Substitutions in an antibody against a fatty acid metabolism regulator

Our target is the fatty acid metabolism regulator protein from Bacilli.

Target sequence: MRNASRKQQEKRERIILSAIAIMNREGFKYTTMEQVASEMQMTKGSLYYYFRNKQDLMFQCHELVLDQAIEDQQEAFEAEGTYEDKLRRMIHCHIDYAVNRKETFNMIIQPEQAFEKGQLPSIVEKRDDYARLFDRVVSEGIGAGEFRNSDVKIIRMILLGAMNWVQTWYRKDGLISLDELKTMYAEYLMKLLK

Starting antibody Fv: VH: EVKLVESGGGLVKPGGSLKLSCAASGFDSFFYAMSWVRQTPEKRLEWVATIFPSRNQTYSLDSVKGRFTFFRDNARNTLYLQMSSLRSEDTAMYFCSRNLYRGALIYWGQGTLVTVSS VL: DVLMTQTPLSLPVGLGDQASISCRSSQSLLLYYGRTRLEWYLQKPGQSPKLLIYKVSKLFSGVPDRFSGSGSGTDFTLKISRVEAEDLGVYYCFQSQFYPHTFGGGTKLEIK

The two are predicted to dock like this:
Amino acid sequence: MRNASRKQQEKRERIILSAIAIMNREGFKYTTMEQVASEMQMTKGSLYYYFRNKQDLMFQCHELVLDQAIEDQQEAFEAEGTYEDKLRRMIHCHIDYAVNRKETFNMIIQPEQAFEKGQLPSIVEKRDDYARLFDRVVSEGIGAGEFRNSDVKIIRMILLGAMNWVQTWYRKDGLISLDELKTMYAEYLMKLLK
Amino acid sequence: EVKLVESGGGLVKPGGSLKLSCAASGFDSFFYAMSWVRQTPEKRLEWVATIFPSRNQTYSLDSVKGRFTFFRDNARNTLYLQMSSLRSEDTAMYFCSRNLYRGALIYWGQGTLVTVSS
Amino acid sequence: DVLMTQTPLSLPVGLGDQASISCRSSQSLLLYYGRTRLEWYLQKPGQSPKLLIYKVSKLFSGVPDRFSGSGSGTDFTLKISRVEAEDLGVYYCFQSQFYPHTFGGGTKLEIK
């Protein structure tokens, strides 16, 4: 029983990882349940055993990418350095997700526009957890005397707002490299606190 | 600088109740995932629960569900574990920890001893 | 539950020797969520456990570089290149990838 449940959960996660790759490569619109089933060498019917529809699969993809982003941000925070160093790493991390995981990370879309009512509490919870990571670095940086005294919530809203909007205008084939973008955003956004 | 101090352990009869506390200092526990881990008299370590900063998101052992309730008091920077219907197999040193979100237990308290015995 | 099996249960060593501790999981930890969450802890006598290594091979801040972790899938290893007296105690592996999270049974590192 336990092994069968674990085997089913492992298969379900592999399907989600495959779907994330397809969506980020080709776009949400192009991704179909048929394509995901084909990639996993499954029938479409077997795929529906794991997921009710494409929207449910997208919900699971977004949740997994959020979990990965939260973990990466916490690791960026725990690495040695000043609070300025920590925030810089966290800005770089966010922009990497906004550019390289655009379709599944997509923090611009309001949850109620993209997901079913039953899914909203879970999505809102994880997005709040993610936002709190920025509240933490700002609040602790102020407490350590590294950042000027500021309204933590307003600073977080400015940081996330600016970084989230990157997915709407940034093009990898444009004049600004991703590394340059990360550096410039970190430099300008740091001026809110230094 | 980061410190976790557990308290509230003691001797209790089977079926009894205890409330454990984990007082945090050197950081604001509001921002962190926190866990309870217990160590049996045989020195086996057992993860009991993780409490995420999200509203009411808690994962725990099936064997403690319905008997153990986990909650935070952000004003006191303290985690609580309310135990009820205690059994002899709940006898252990109870530690709290600060997590790297879903994983690593990066800081541990010193523990508080719970003994469930007739 | 994922069973974590440590070997040996007791490891007598001389100071300055290399030590190697094995941890096996009953289920692969490779590539689940695209990540492997396998940690090592040391519990010295009379103390609480302390994190040494996370994500298989990453040294936690302040841990001496004589400690190293490796492995993948179901097989993981902690190595100490030159054992010092402060390294004595019980070593536990821990998987934090699947609920419930589970510890290995421990390996006692002790003087010959």

Structures and binding outcomes here are predictions, with no measured affinities behind them.

H: and L: mark the antibody's sequentially numbered heavy and light chains, and unprefixed residues are the target's. Our first mutant combines H:Y32M in CDR-H1 with H:I106V in CDR-H3. The tyrosine rests against R136 and hydrogen-bonds to E140; the isoleucine grazes E78. Next to the starting design, our running best, this mutant is predicted to bind far worse. No reliable pose emerges, though losing the tyrosine's ring and hydroxyl is a plausible cause.

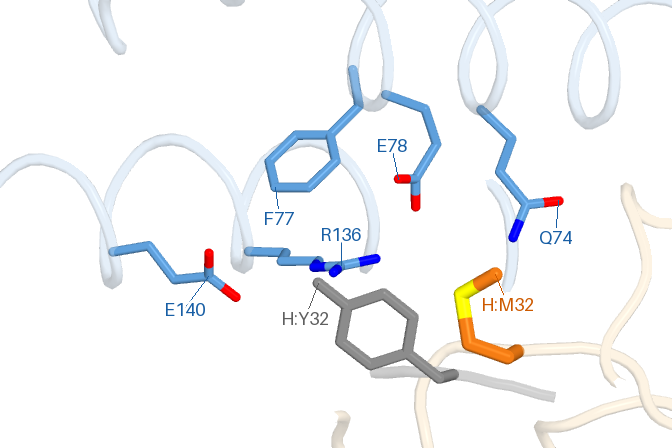
H:Y32M near F77, R136 and E140, with the old side chain gray, the new orange and target residues blue. Each close-up shows one of several predicted models, with close polar atoms joined by dashes; the text counts only contacts that most of the models share.

Now we examine L:Y32S and L:R37Y in CDR-L1, where the tyrosine contacts E13 and the arginine salt-bridges to E71. Predicted binding is greatly enhanced, making this the running best. Serine only brushes E13, while L:Y37 lies against E71 and hydrogen-bonds to it. The pose shifts, and H:Y32 gains contact with F77. Better overall seating may explain the gain, but we cannot credit either substitution alone.

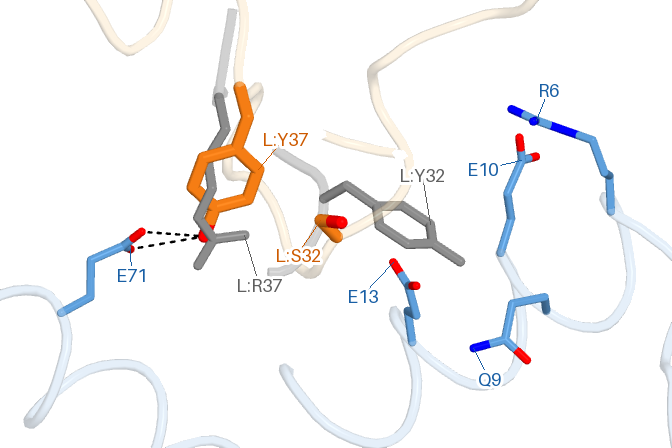
L:Y32S and L:R37Y with E10, E13 and E71.

Take H:D28F in CDR-H1, with H:L100F and H:I106L in CDR-H3. The aspartate's backbone hydrogen-bonds to E140, the leucine touches Q74, E75 and E78, and the isoleucine touches E78. This mutant will presumably bind on par with the running best, which stays. The backbone bond and E78 contacts survive, and gaining S139 perhaps offsets losing Q74.

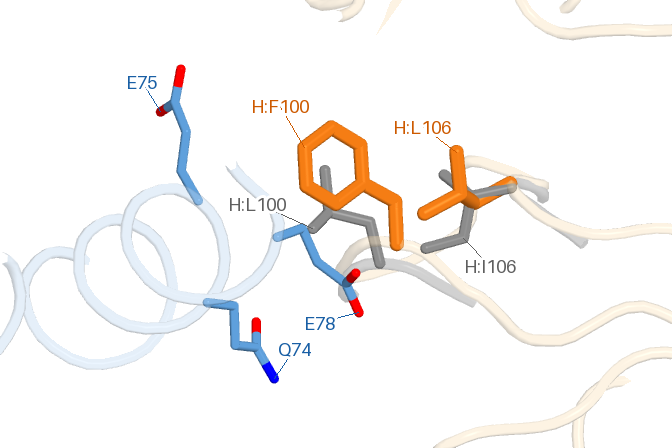
H:L100F and H:I106L beside Q74, E75 and E78.

H:Y32R comes with H:R55Y in CDR-H2. The original tyrosine engages F77, R136 and E140, and the original arginine salt-bridges to E125. Against the running best, modelled binding is far worse, with no dependable pose. A positive charge beside R136 could be unwelcome, as could losing the ring or the salt bridge.

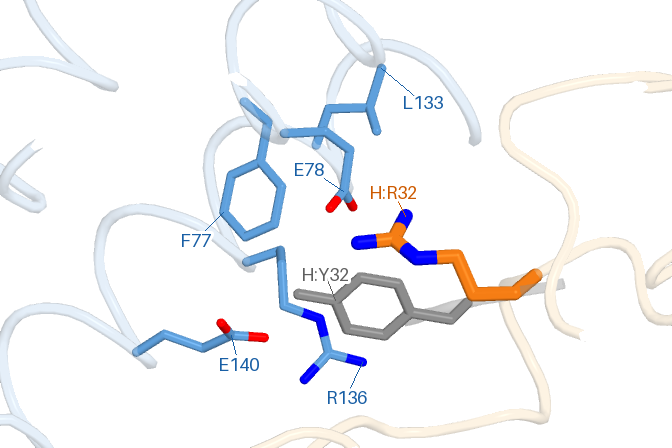
H:Y32R among F77, R136 and E140.

Here we examine L:S28I, L:L31R and L:Y37F, all in CDR-L1. The serine's backbone hydrogen-bonds to R6, the leucine skims R6, E10 and E13, and the tyrosine holds E71. Predicted binding is diminished. Isoleucine loses the backbone bond, and arginine finds no lasting partner. Phenylalanine still meets E71 but cannot hydrogen-bond, suggesting the hydroxyl contributes.

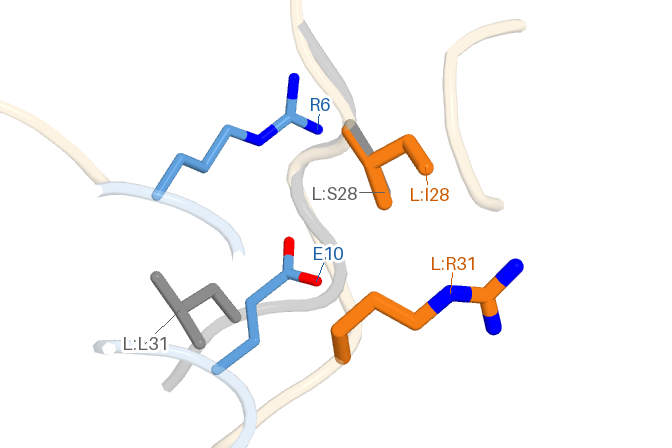
L:L31R and L:S28I near R6 and E10, with the old binder overlaid on the new pose.

H:Y32V and L:S28A replace the tyrosine spanning F77, R136 and E140 and the serine that meets R6. We expect weaker binding than the running best. Valine only grazes R136, alanine makes no stable contact, and H:R98 sits near the similarly charged R136. Valine is probably too short to do the tyrosine's job.

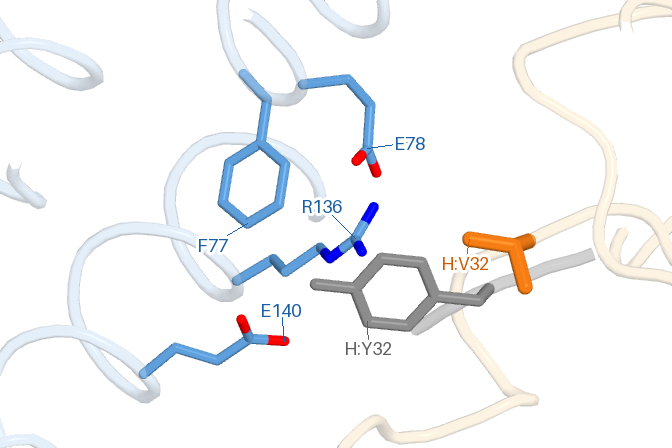
H:Y32V with F77, R136 and E140.

Consider H:R55K, H:L100I and L:Y33E. The arginine pairs with E125, and the leucine touches Q74, E75 and E78. The CDR-L1 tyrosine lies against E13, I16, L17 and L64, its backbone bonded to E13. Next to the running best, this mutant is predicted to bind worse. Lysine loses the salt bridge, and isoleucine loses E78. Glutamate trades the tyrosine's contacts for a salt bridge to R101, apparently too little to cover the combined losses.

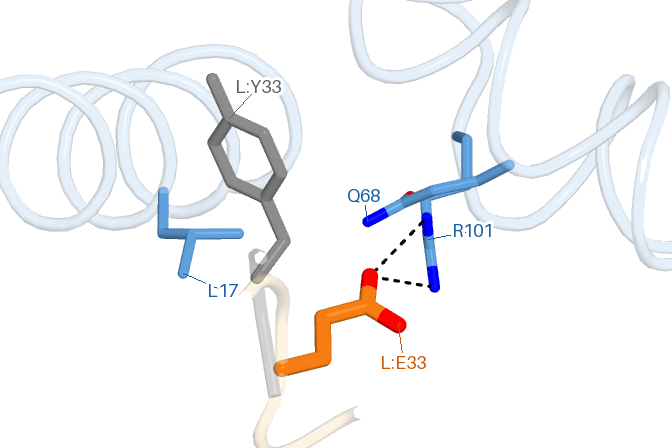
L:Y33E with L17, Q68 and R101, the old binder overlaid on the new pose.

We turn to H:F27R and H:F30D in CDR-H1, whose rings brush E140 and rest against R132, respectively. Computed binding is diminished. Arginine finds no steady partner, aspartate scarcely reaches R132, and H:S54 loses its hydrogen bond to D129. R132 may be better served by an aromatic face than by a short acid.

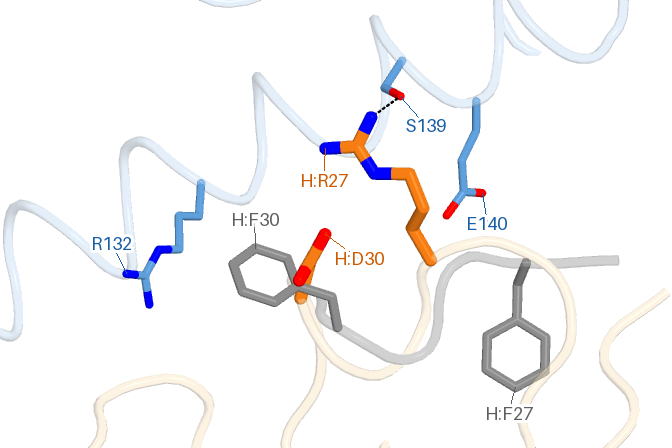
H:F30D and H:F27R near R132, S139 and E140.

H:R55S, H:I106L and L:Y33E change the residues contacting E125, E78 and the patch around L17, respectively. This mutant will presumably bind about as well as the running best, which we keep. Serine loses the salt bridge, leucine retains E78, and glutamate bonds to Q68 and R101. In a shifted pose, H:Y32 hydrogen-bonds to R136 instead of E140, and H:Y101 bonds to D67. Such rearrangements may compensate, so the E125 bridge appears dispensable in some settings.

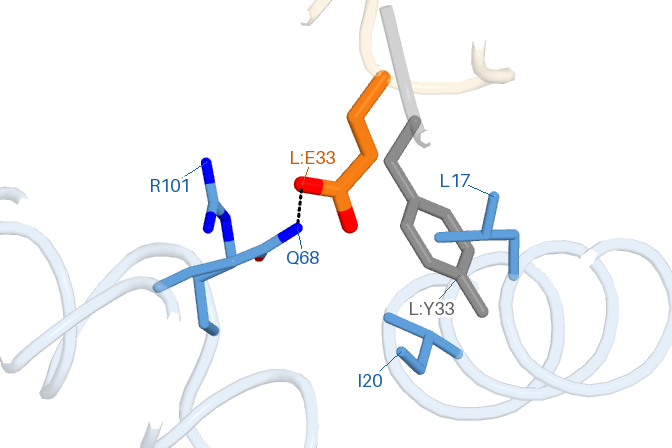
L:Y33E near L17, Q68 and R101, with the old binder superimposed on the new pose.

Now take H:F31L, H:R55L and L:L31N. The CDR-H1 phenylalanine covers R132, D135, R136 and S139, the arginine pairs with E125, and the leucine skims R6, E10 and E13. Modelled binding is worse than for the running best. H:L31 keeps only a backbone bond to R136, H:L55 touches E125 without a charge, and asparagine merely brushes E13. Lost surface contact and charge pairing probably both matter.

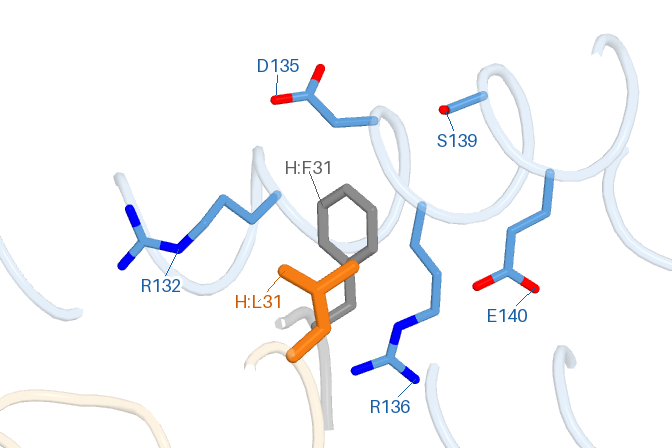
H:F31L beside R132, D135, R136 and S139.

Here H:F31L is examined with L:Y37N and, in CDR-L2, L:S61K. The phenylalanine covers the stretch around R136, the tyrosine hydrogen-bonds to E71, and the serine to E80. Predicted binding is sharply diminished. Leucine keeps most contacts this time, and lysine gains a salt bridge to E78. However, asparagine hardly reaches E71, H:Y101 loses it too, and H:R55 loses its E125 bridge. The loosened hold on E71 is a likely contributor.

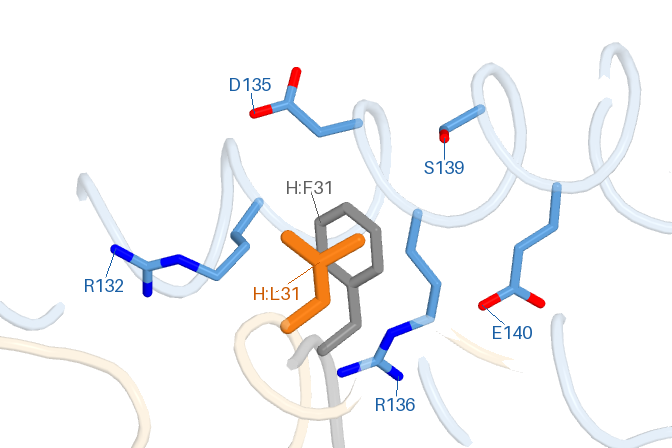
H:F31L with R132, D135, R136 and E140.

L:Y33S and L:R35N replace the tyrosine over the L17 patch and a CDR-L1 arginine that touches Q68 and salt-bridges to E71 and D72. We expect weaker binding than the running best. Serine retains only L17, and asparagine forms neither bridge. This acidic pair plausibly prefers a long, positive side chain.

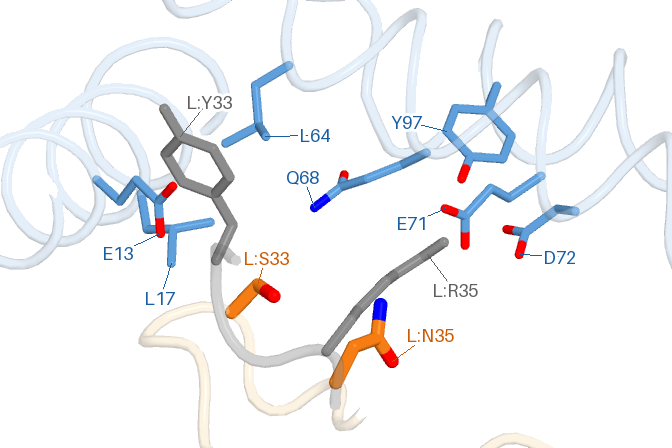
L:Y33S and L:R35N with L17, Q68, E71 and D72.

L:Y33K and L:Y37R exchange the tyrosines at the L17 patch and E71. Next to the running best, the mutant is predicted to bind worse. Lysine finds no stable contact, and although arginine restores its bridge to E71, the pose shifts and H:R55 loses E125. Position L:37 may matter for seating the antibody as well as for local bonding.

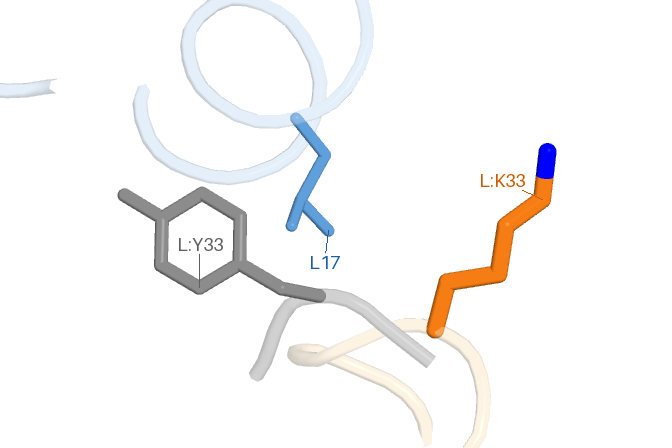
L:Y33K near L17, with the old binder overlaid on the new pose.

Here we examine H:F52K, H:Y101I and L:Y33N. The CDR-H2 phenylalanine has no steady contact, the CDR-H3 tyrosine touches E71, and the light-chain tyrosine covers the L17 patch. Predicted binding is enhanced, giving a new running best. Lysine only grazes E125, but isoleucine spreads across E71, Q74 and E75. Asparagine leaves the hydrophobic patch and touches D67, its backbone bonding to E13 and Q68. The broader CDR-H3 contact and added backbone bond may outweigh the lost ring, though neither is tested alone.

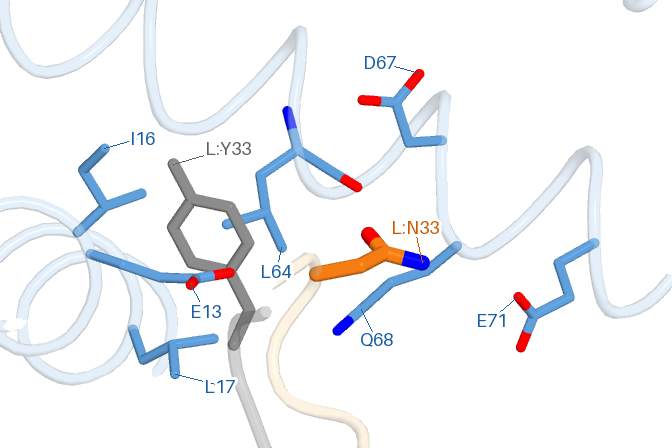
L:Y33N with E13, L17, D67 and Q68.

That mutant is the overall best, carrying L:Y32S, L:R37Y, H:F52K, H:Y101I and L:Y33N. It is predicted to bind far better than the starting design.

Final sequences: VH: EVKLVESGGGLVKPGGSLKLSCAASGFDSFFYAMSWVRQTPEKRLEWVATIKPSRNQTYSLDSVKGRFTFFRDNARNTLYLQMSSLRSEDTAMYFCSRNLIRGALIYWGQGTLVTVSS VL: DVLMTQTPLSLPVGLGDQASISCRSSQSLLLSNGRTYLEWYLQKPGQSPKLLIYKVSKLFSGVPDRFSGSGSGTDFTLKISRVEAEDLGVYYCFQSQFYPHTFGGGTKLEIK

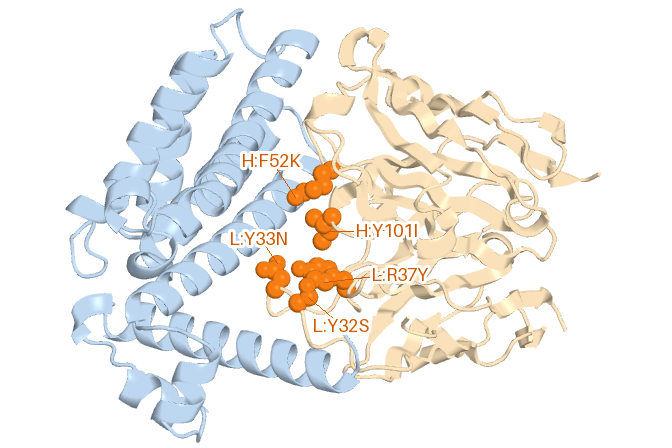
The final complex, with the target pale blue, the binder pale orange and side chains changed from the start as orange spheres.

So what does this target want? Remembering that every mutant combines substitutions, the predictions favor aromatics at H:30, H:31 and especially tyrosine at H:32, against the helix bearing R132, R136 and E140. Along the acidic stretch from E71 to E78, they favor positive partners at L:R35, L:K55, L:K58 and H:R98, tyrosine at L:37, and hydrophobic side chains at H:100, H:101 and H:106. H:R55 pairs with E125 and D129, while small polar residues at L:32 and L:33 accompany backbone bonds to E13.

The predictions argue against replacing H:Y32 or L:Y37, stripping the CDR-H1 rings or neutralizing L:R35. They also caution against adding charges merely because the surface is charged: several find no partner, and a new salt bridge need not repay the contacts it costs.